The surface this antibody covers has two parts: a pair of short strands joined by a proline-containing turn, and a helix bearing arginines and aromatic side chains. It belongs to the UPF0102 protein E7000_07820 from Actinomycetota, and the sequence may be just one domain.

The target sequence: MSIEIKISEDCAKRKSEERSDHVDLGTRGENAACDFLIAHGMDILERNWRCPAGEVDIIAKSPGALHFVEVKTRRGTGSGFPEEAVDSRKRHRYECIAEYYLRDYETTDIAVRFDVVAIVVTAPDRGFLRFEPNAFYVGC

The starting antibody Fv: VH: EVQLVESGGGLVQPGGSLRLSCAASGYTISDYFMHWVRQAPGKGLEWVGYNYLGESQANYNEKFKGRFTISSDKSKNTAYLQMNSLRAEDTAVYYCSRNDTDHGLDYWGQGTLVTVSS VL: DIQMTQSPSSLSASVGDRVTITCRASQAIYDFLAWYQQKPGKAPKLLIYSADSLETGVPSRFSGSGSGTDFTLTISSLQPEDFATYYCQEMYSFGWTFGQGTKVEIK

Co-folded model of the target and the binder:
Amino acid sequence: MSIEIKISEDCAKRKSEERSDHVDLGTRGENAACDFLIAHGMDILERNWRCPAGEVDIIAKSPGALHFVEVKTRRGTGSGFPEEAVDSRKRHRYECIAEYYLRDYETTDIAVRFDVVAIVVTAPDRGFLRFEPNAFYVGC
Amino acid sequence: EVQLVESGGGLVQPGGSLRLSCAASGYTISDYFMHWVRQAPGKGLEWVGYNYLGESQANYNEKFKGRFTISSDKSKNTAYLQMNSLRAEDTAVYYCSRNDTDHGLDYWGQGTLVTVSS
Amino acid sequence: DIQMTQSPSSLSASVGDRVTITCRASQAIYDFLAWYQQKPGKAPKLLIYSADSLETGVPSRFSGSGSGTDFTLTISSLQPEDFATYYCQEMYSFGWTFGQGTKVEIK
Repeated sequence: MSIEIKISEDCAKRKSEERSDHVDLGTRGENAACDFLIAHGMDILERNWRCPAGEVDIIAKSPGALHFVEVKTRRGTGSGFPEEAVDSRKRHRYECIAEYYLRDYETTDIAVRFDVVAIVVTAPDRGFLRFEPNAFYVGC
Repeated sequence: EVQLVESGGGLVQPGGSLRLSCAASGYTISDYFMHWVRQAPGKGLEWVGYNYLGESQANYNEKFKGRFTISSDKSKNTAYLQMNSLRAEDTAVYYCSRNDTDHGLDYWGQGTLVTVSS
Repeated sequence: DIQMTQSPSSLSASVGDRVTITCRASQAIYDFLAWYQQKPGKAPKLLIYSADSLETGVPSRFSGSGSGTDFTLTISSLQPEDFATYYCQEMYSFGWTFGQGTKVEIK
């Protein structure tokens, strides 16, 4: 399921320097992903969190679950999102990242989810978002 | 150009303490993980631990159990390895090495020798 | 702890030979493996990360393969500068482990 979204709030553009147009595409997509997750009841815990096993774009919390979220962003004309989601190498990478994060997490009774947010930017201020909850399973 | 230079090695008696330094240039240490790896004379490589110097996210080889601590001074772009309760078996060349997540240990210093002997 | 066992411990080879070194993990580590080269009196140098990804500036005669528990470093045509000790290293667990090393000597 995909939805049309606004990207780069009008207030931010009105307030920002001439370089607001130069914020890289990935950062704009990540901001839109965070806004979407918050609007759907999640708390953003980390952005661009790094451990020796790799990095994850967003760590968010919902009631009873931690979400490790990959954000995929590209430019387009509204035609299709990428068909293939996550290969097996990336799946194992994310499992290891989650283990690093949970080592220091205060509670151990929480479900772990691996989600994908795909974004196609179709205009300077808008695009389409597809949220893929549980894009791959983890044997935890 | 990324460069790491260890210093502070030397002769120390068993039970003693020593602090090694790892001076970094060509990059900002708080943006990366800093590892320490040691090599006893004629032996292989042994991982000591790491610290993500910007966020102080650390993990250590259980073998050393609280005797070794990795820290930093951002104003000097320098990492440290504090070694306490030293034993003869800790005699080794100690390397610092940079890690950029899943990329392995991509830059190494030339090492500093620690000799623990009575 | 994960144990990393290299084979062989040493080998003798001539310039131009194809050299194969193996590394076995005591449990699955998927592709969380790196290879390092070390010459006497020098620090190790990263060759391969993620089992098969070549580090920038490393000659294409070096290649890595494998996943799970069994890994291989291959040098397709040995050069004089390749005589060194090679180490594998797992990056899966919280406590990183090196293999014991494989010394490649001139025949």

H: marks the heavy chain and L: the light, each numbered sequentially, and residues without a prefix are the target's. Every structure and binding effect here is a computed estimate that experiments would have to confirm. Each variant is compared with the parent, the best design so far.

We begin with L:Phe32Trp, in CDR-L1, where the phenylalanine rests against His92, Arg93 and Cys96 on the helix. The substitution is expected to hurt. The variant cannot be placed on the target with confidence, so its contacts are unknown, but an indole may be too bulky here.

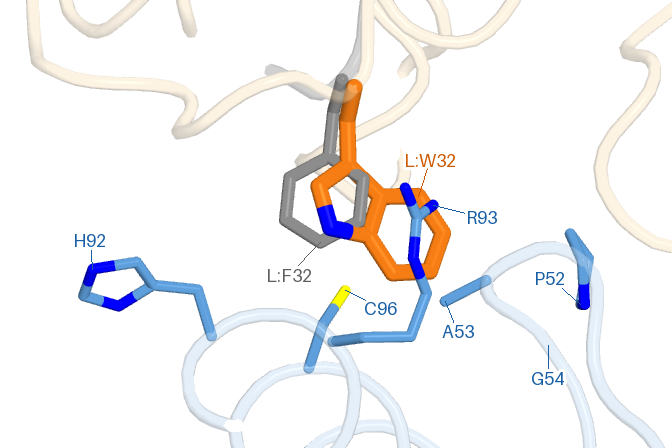
L:Phe32Trp laid onto the parent's pose near His92, Arg93 and Cys96, with the old side chain gray, the new one orange and target residues blue. The close-ups each come from a single predicted structure, whose polar contacts are dashed; the discussion ignores those that don't recur across predictions.

Next is H:Gly54Ala + H:Asp102Gly. The CDR-H2 glycine has no stable contact, while the CDR-H3 aspartate forms a salt bridge with Arg93 and a main-chain hydrogen bond with Pro52. The modelled interaction gets stronger, and this becomes the parent. H:Ala54 stays off the target, and H:Gly102 keeps the Pro52 bond. Arg93 loses its salt bridges to this position and to L:Asp31, but H:Thr101 gains hydrogen bonds to the backbone of Cys51 and Gly54, and L:Ser50 gains a backbone bond with Arg89. Glycine may let CDR-H3 settle against the turn, though neither substitution is tested alone.

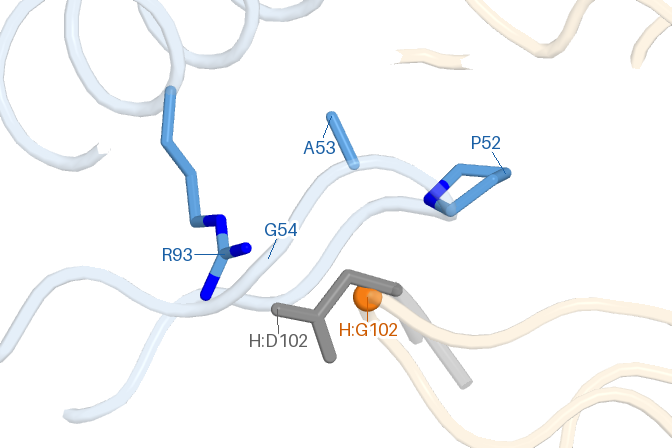
H:Asp102Gly beside Pro52, Ala53, Gly54 and Arg93.

In H:Gly102Asn + L:Asp52Gln, we replace that glycine, with its bond to Pro52, and a CDR-L2 aspartate paired with Arg89. The combination is predicted to be harmless but no better, so the parent stays. The asparagine keeps the Pro52 bond and adds one to Arg93. The glutamine finds no lasting partner, and the bonds just gained by H:Thr101 and L:Ser50 disappear. Gains and losses may cancel.

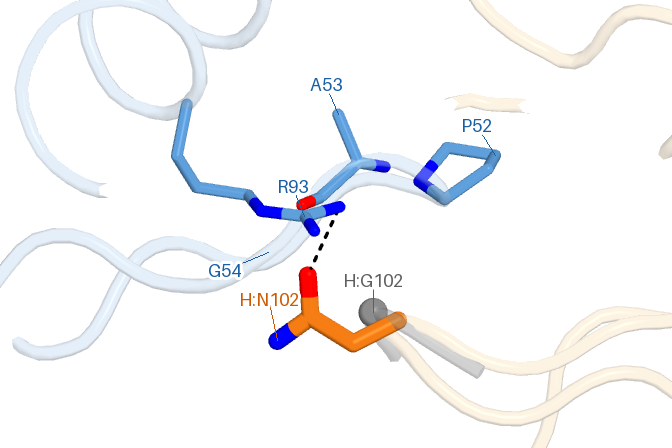
H:Gly102Asn with Pro52, Ala53, Gly54 and Arg93.

Over in CDR-L3, L:Tyr92Asp replaces a ring that leans on Cys96. This variant comes out behind in the prediction, with no reliable pose. Plausibly, a short carboxylate covers the cysteine poorly and is unwelcome near Glu99.

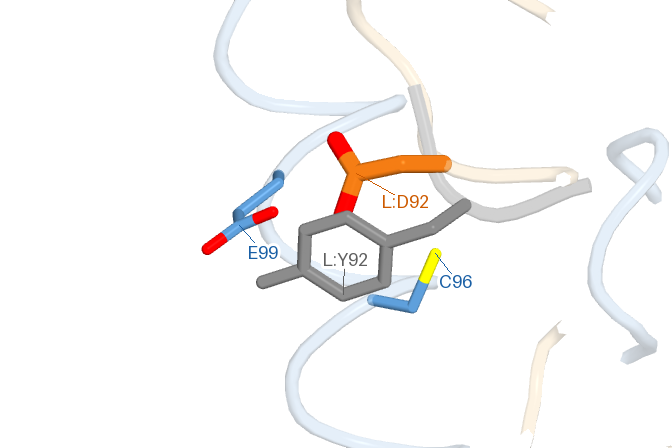
L:Tyr92Asp near Cys96 and Glu99.

H:Glu55Gln removes the charge from a CDR-H2 side chain lying against Trp49. It is predicted to be helpful, and we carry it forward. The glutamine still meets Trp49, and now also contacts Arg50 and hydrogen-bonds to its backbone, although L:Ser50 loses its bond with Arg89. An amide can donate a hydrogen bond where a carboxylate cannot, which probably suits the exposed strand edge.

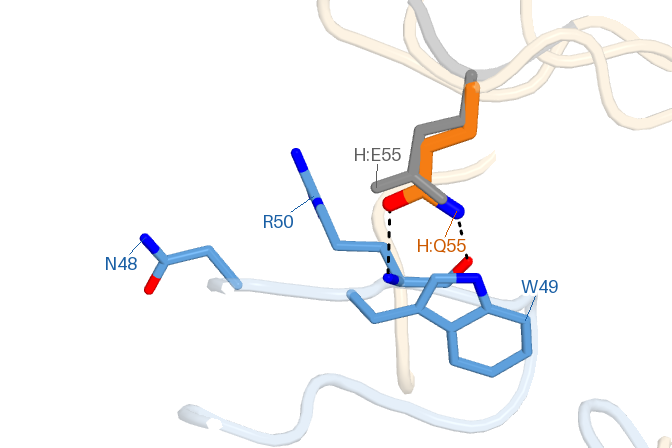
H:Glu55Gln alongside Asn48, Trp49 and Arg50.

Two positions along, H:Gln57Arg alters another residue bonded to the Arg50 backbone. The result is inferior by the score. Arginine keeps that bond and reaches Trp49, and L:Tyr92 picks up a bond to Glu99, but H:Gln55 loses its hold on both Trp49 and Arg50. The longer side chain seems to displace its neighbor.

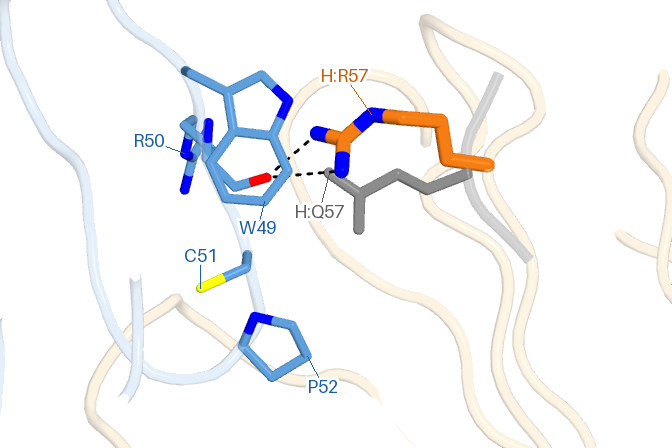
H:Gln57Arg with Trp49, Arg50, Cys51 and Pro52.

Now consider H:Phe33Met, in CDR-H1, where the ring lies across Arg50, Cys51 and Pro52. The modelled interaction is about as strong as before, and we keep phenylalanine. Methionine covers the same residues, while L:Tyr92 slips off Cys96 and H:Lys65 moves away from the like-charged Arg103. A sizeable nonpolar side chain apparently serves here without being aromatic.

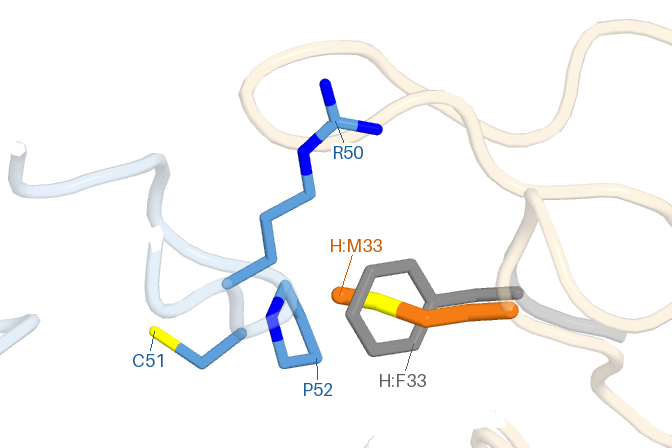
H:Phe33Met against Arg50, Cys51 and Pro52.

H:Asn99Gln lengthens a CDR-H3 residue that only grazes Pro52. It comes out ahead in the prediction and joins the parent. The glutamine presses against the proline and hydrogen-bonds to its backbone, so the extra methylene probably supplies the missing reach. The close approach of H:Lys65 to Arg103 also disappears.

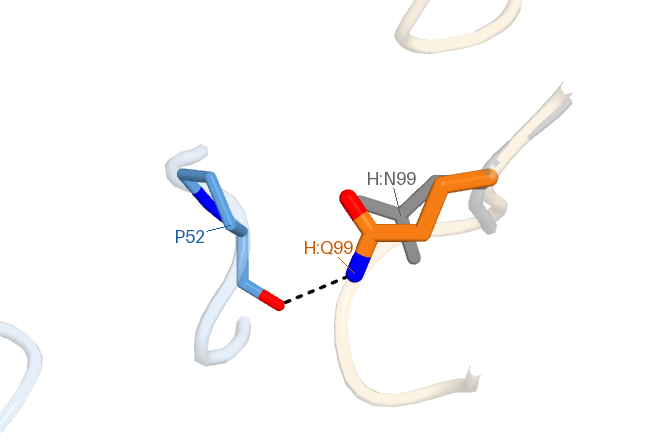
H:Asn99Gln next to Pro52.

With H:Tyr52Trp + L:Ser50Gly, we change a CDR-H2 tyrosine resting on Arg50 and a CDR-L2 serine that, in this parent, again has its backbone bond with Arg89. Together they are expected to hurt. Tryptophan still lies on Arg50, but glycine hardly reaches Arg89, and the variant trails despite added packing on Tyr100 and Arg103 elsewhere. Either the larger ring or the lost bond could be responsible.

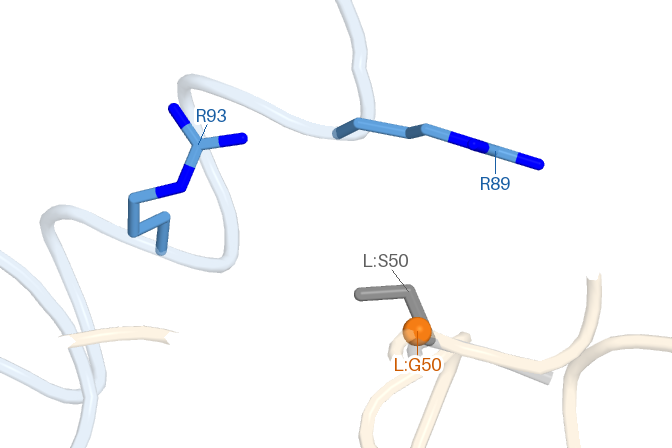
L:Ser50Gly near Arg89 and Arg93.

H:Phe33Thr returns us to the ring spanning Arg50, Cys51 and Pro52. Here the modelled interaction gets much weaker. Threonine merely brushes Pro52, H:Thr101 loses its bonds to Cys51 and Gly54, and H:Gln55 packs less against Arg50. New hydrogen bonds to Arg50 from H:Tyr52 and H:Thr101 do not compensate. Since methionine is tolerated, the likely requirement is enough nonpolar bulk to fill this space and support the neighboring contacts.

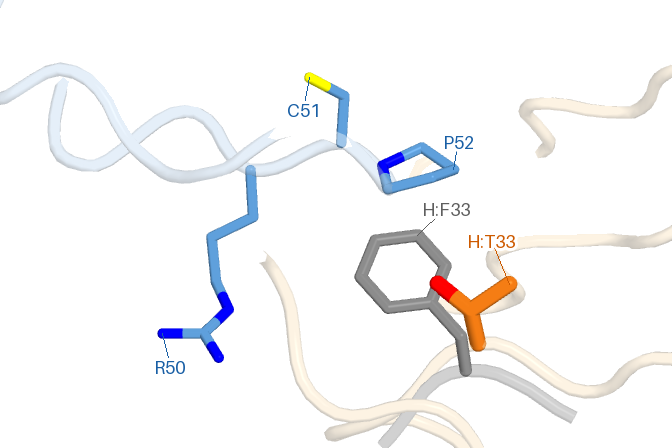
H:Phe33Thr with Arg50, Cys51 and Pro52.

Nearby in CDR-H1, H:Asp31Trp replaces a residue in only glancing contact with Arg50. The prediction is essentially level, and the parent is unchanged. The new residue bonds to Arg50 through its backbone, which needs no indole, so the large side chain appears to add little.

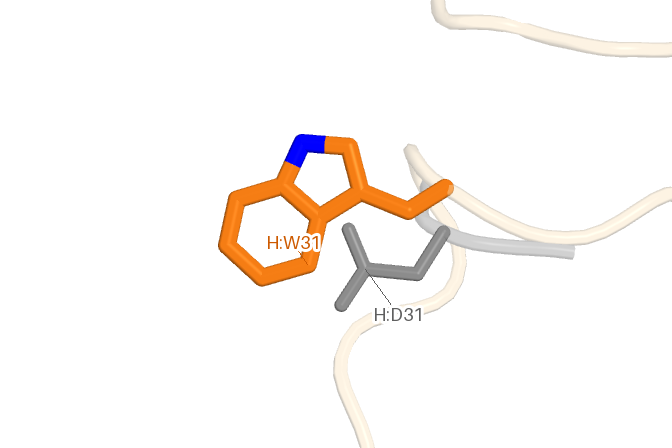
H:Asp31Trp, with no target residue close enough to be drawn.

H:Tyr52Arg changes the tyrosine on Arg50, this time alone. It is predicted to be harmful. The packing gives way to two positive charges close together, and H:Gln55 comes off Trp49. Repulsion and the loss of the ring probably both contribute.

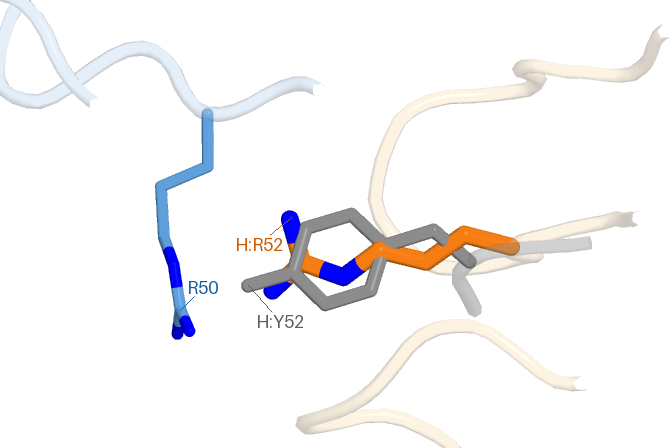
H:Tyr52Arg facing Arg50.

H:Gln55Phe + L:Asp52Arg replaces the glutamine that contacts Trp49 and bonds to the Arg50 backbone, along with the aspartate paired with Arg89. The pair comes out behind in the prediction. Phenylalanine spreads across Glu46, Asn48, Trp49 and Arg50 but cannot make the hydrogen bond, and the new arginine faces Arg89 with a like charge. Either cost might outweigh the broader packing and the few contacts gained elsewhere in CDR-H2.

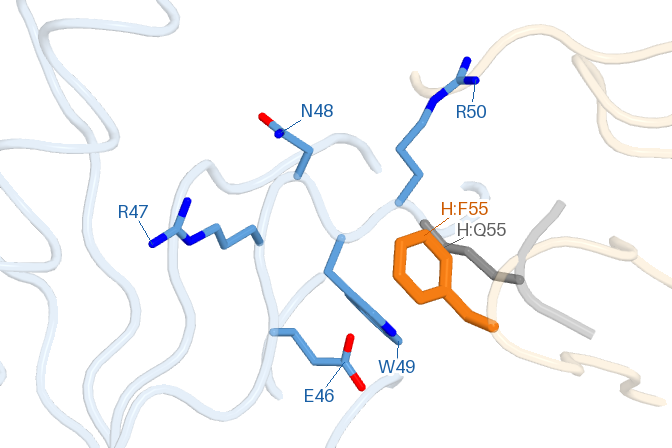
H:Gln55Phe along the stretch from Glu46 to Arg50.

L:Ser50Val + L:Ser93Asn changes serines in CDR-L2 and CDR-L3 whose backbones bond to Arg89 and Tyr100, respectively. This is expected neither to help nor to hurt, and the parent stands. Both backbone bonds survive. The asparagine also bonds to Glu99 and lies against Tyr100, while L:Tyr92 replaces L:Phe94 in packing on Glu99. With further contacts from H:Tyr50 and H:Tyr52, the interface looks richer, which does not explain the tie.

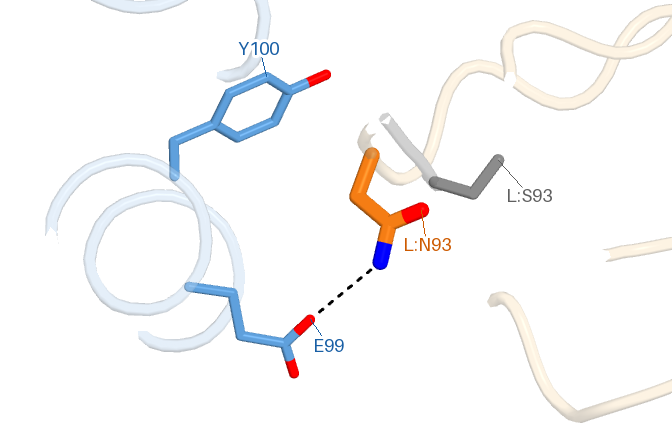
L:Ser93Asn beside Glu99 and Tyr100.

The best design overall therefore carries H:Gly54Ala + H:Glu55Gln + H:Asn99Gln + H:Asp102Gly, with the light chain unchanged. It is far superior to the start by the score, though its predicted interface is only moderately confident.

Its sequence: VH: EVQLVESGGGLVQPGGSLRLSCAASGYTISDYFMHWVRQAPGKGLEWVGYNYLAQSQANYNEKFKGRFTISSDKSKNTAYLQMNSLRAEDTAVYYCSRQDTGHGLDYWGQGTLVTVSS VL: DIQMTQSPSSLSASVGDRVTITCRASQAIYDFLAWYQQKPGKAPKLLIYSADSLETGVPSRFSGSGSGTDFTLTISSLQPEDFATYYCQEMYSFGWTFGQGTKVEIK

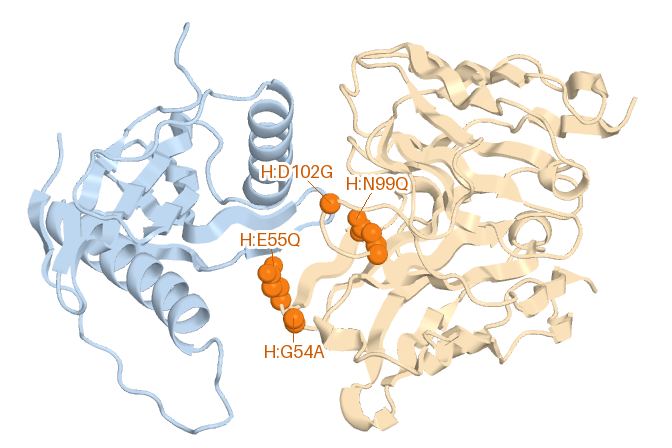
The whole final complex, with the target pale blue, the binder pale orange and the side chains that differ from the start as orange spheres.

So what does this target want? From Trp49 to Gly54, the predictions favor neutral partners for the exposed backbone: glutamines at H:55, H:57 and H:99, and threonine at H:101. Glycine at H:102 accompanies that arrangement, although its own contribution is not isolated. They also favor a large nonpolar side chain at H:33, phenylalanine or methionine, with tyrosine at H:52 covering Arg50.

On the helix, the predictions favor keeping L:Phe32 and L:Tyr92 around Cys96. The best design also retains L:Phe94 against Tyr100 and Arg103, and aspartates at L:31 and L:52 facing Arg89, whereas a salt bridge to Arg93 appears dispensable. What the predictions disfavor is threonine at H:33, tryptophan at L:32, aspartate at L:92, and arginine at H:52, H:57 or possibly L:52, all close to the target's own arginines.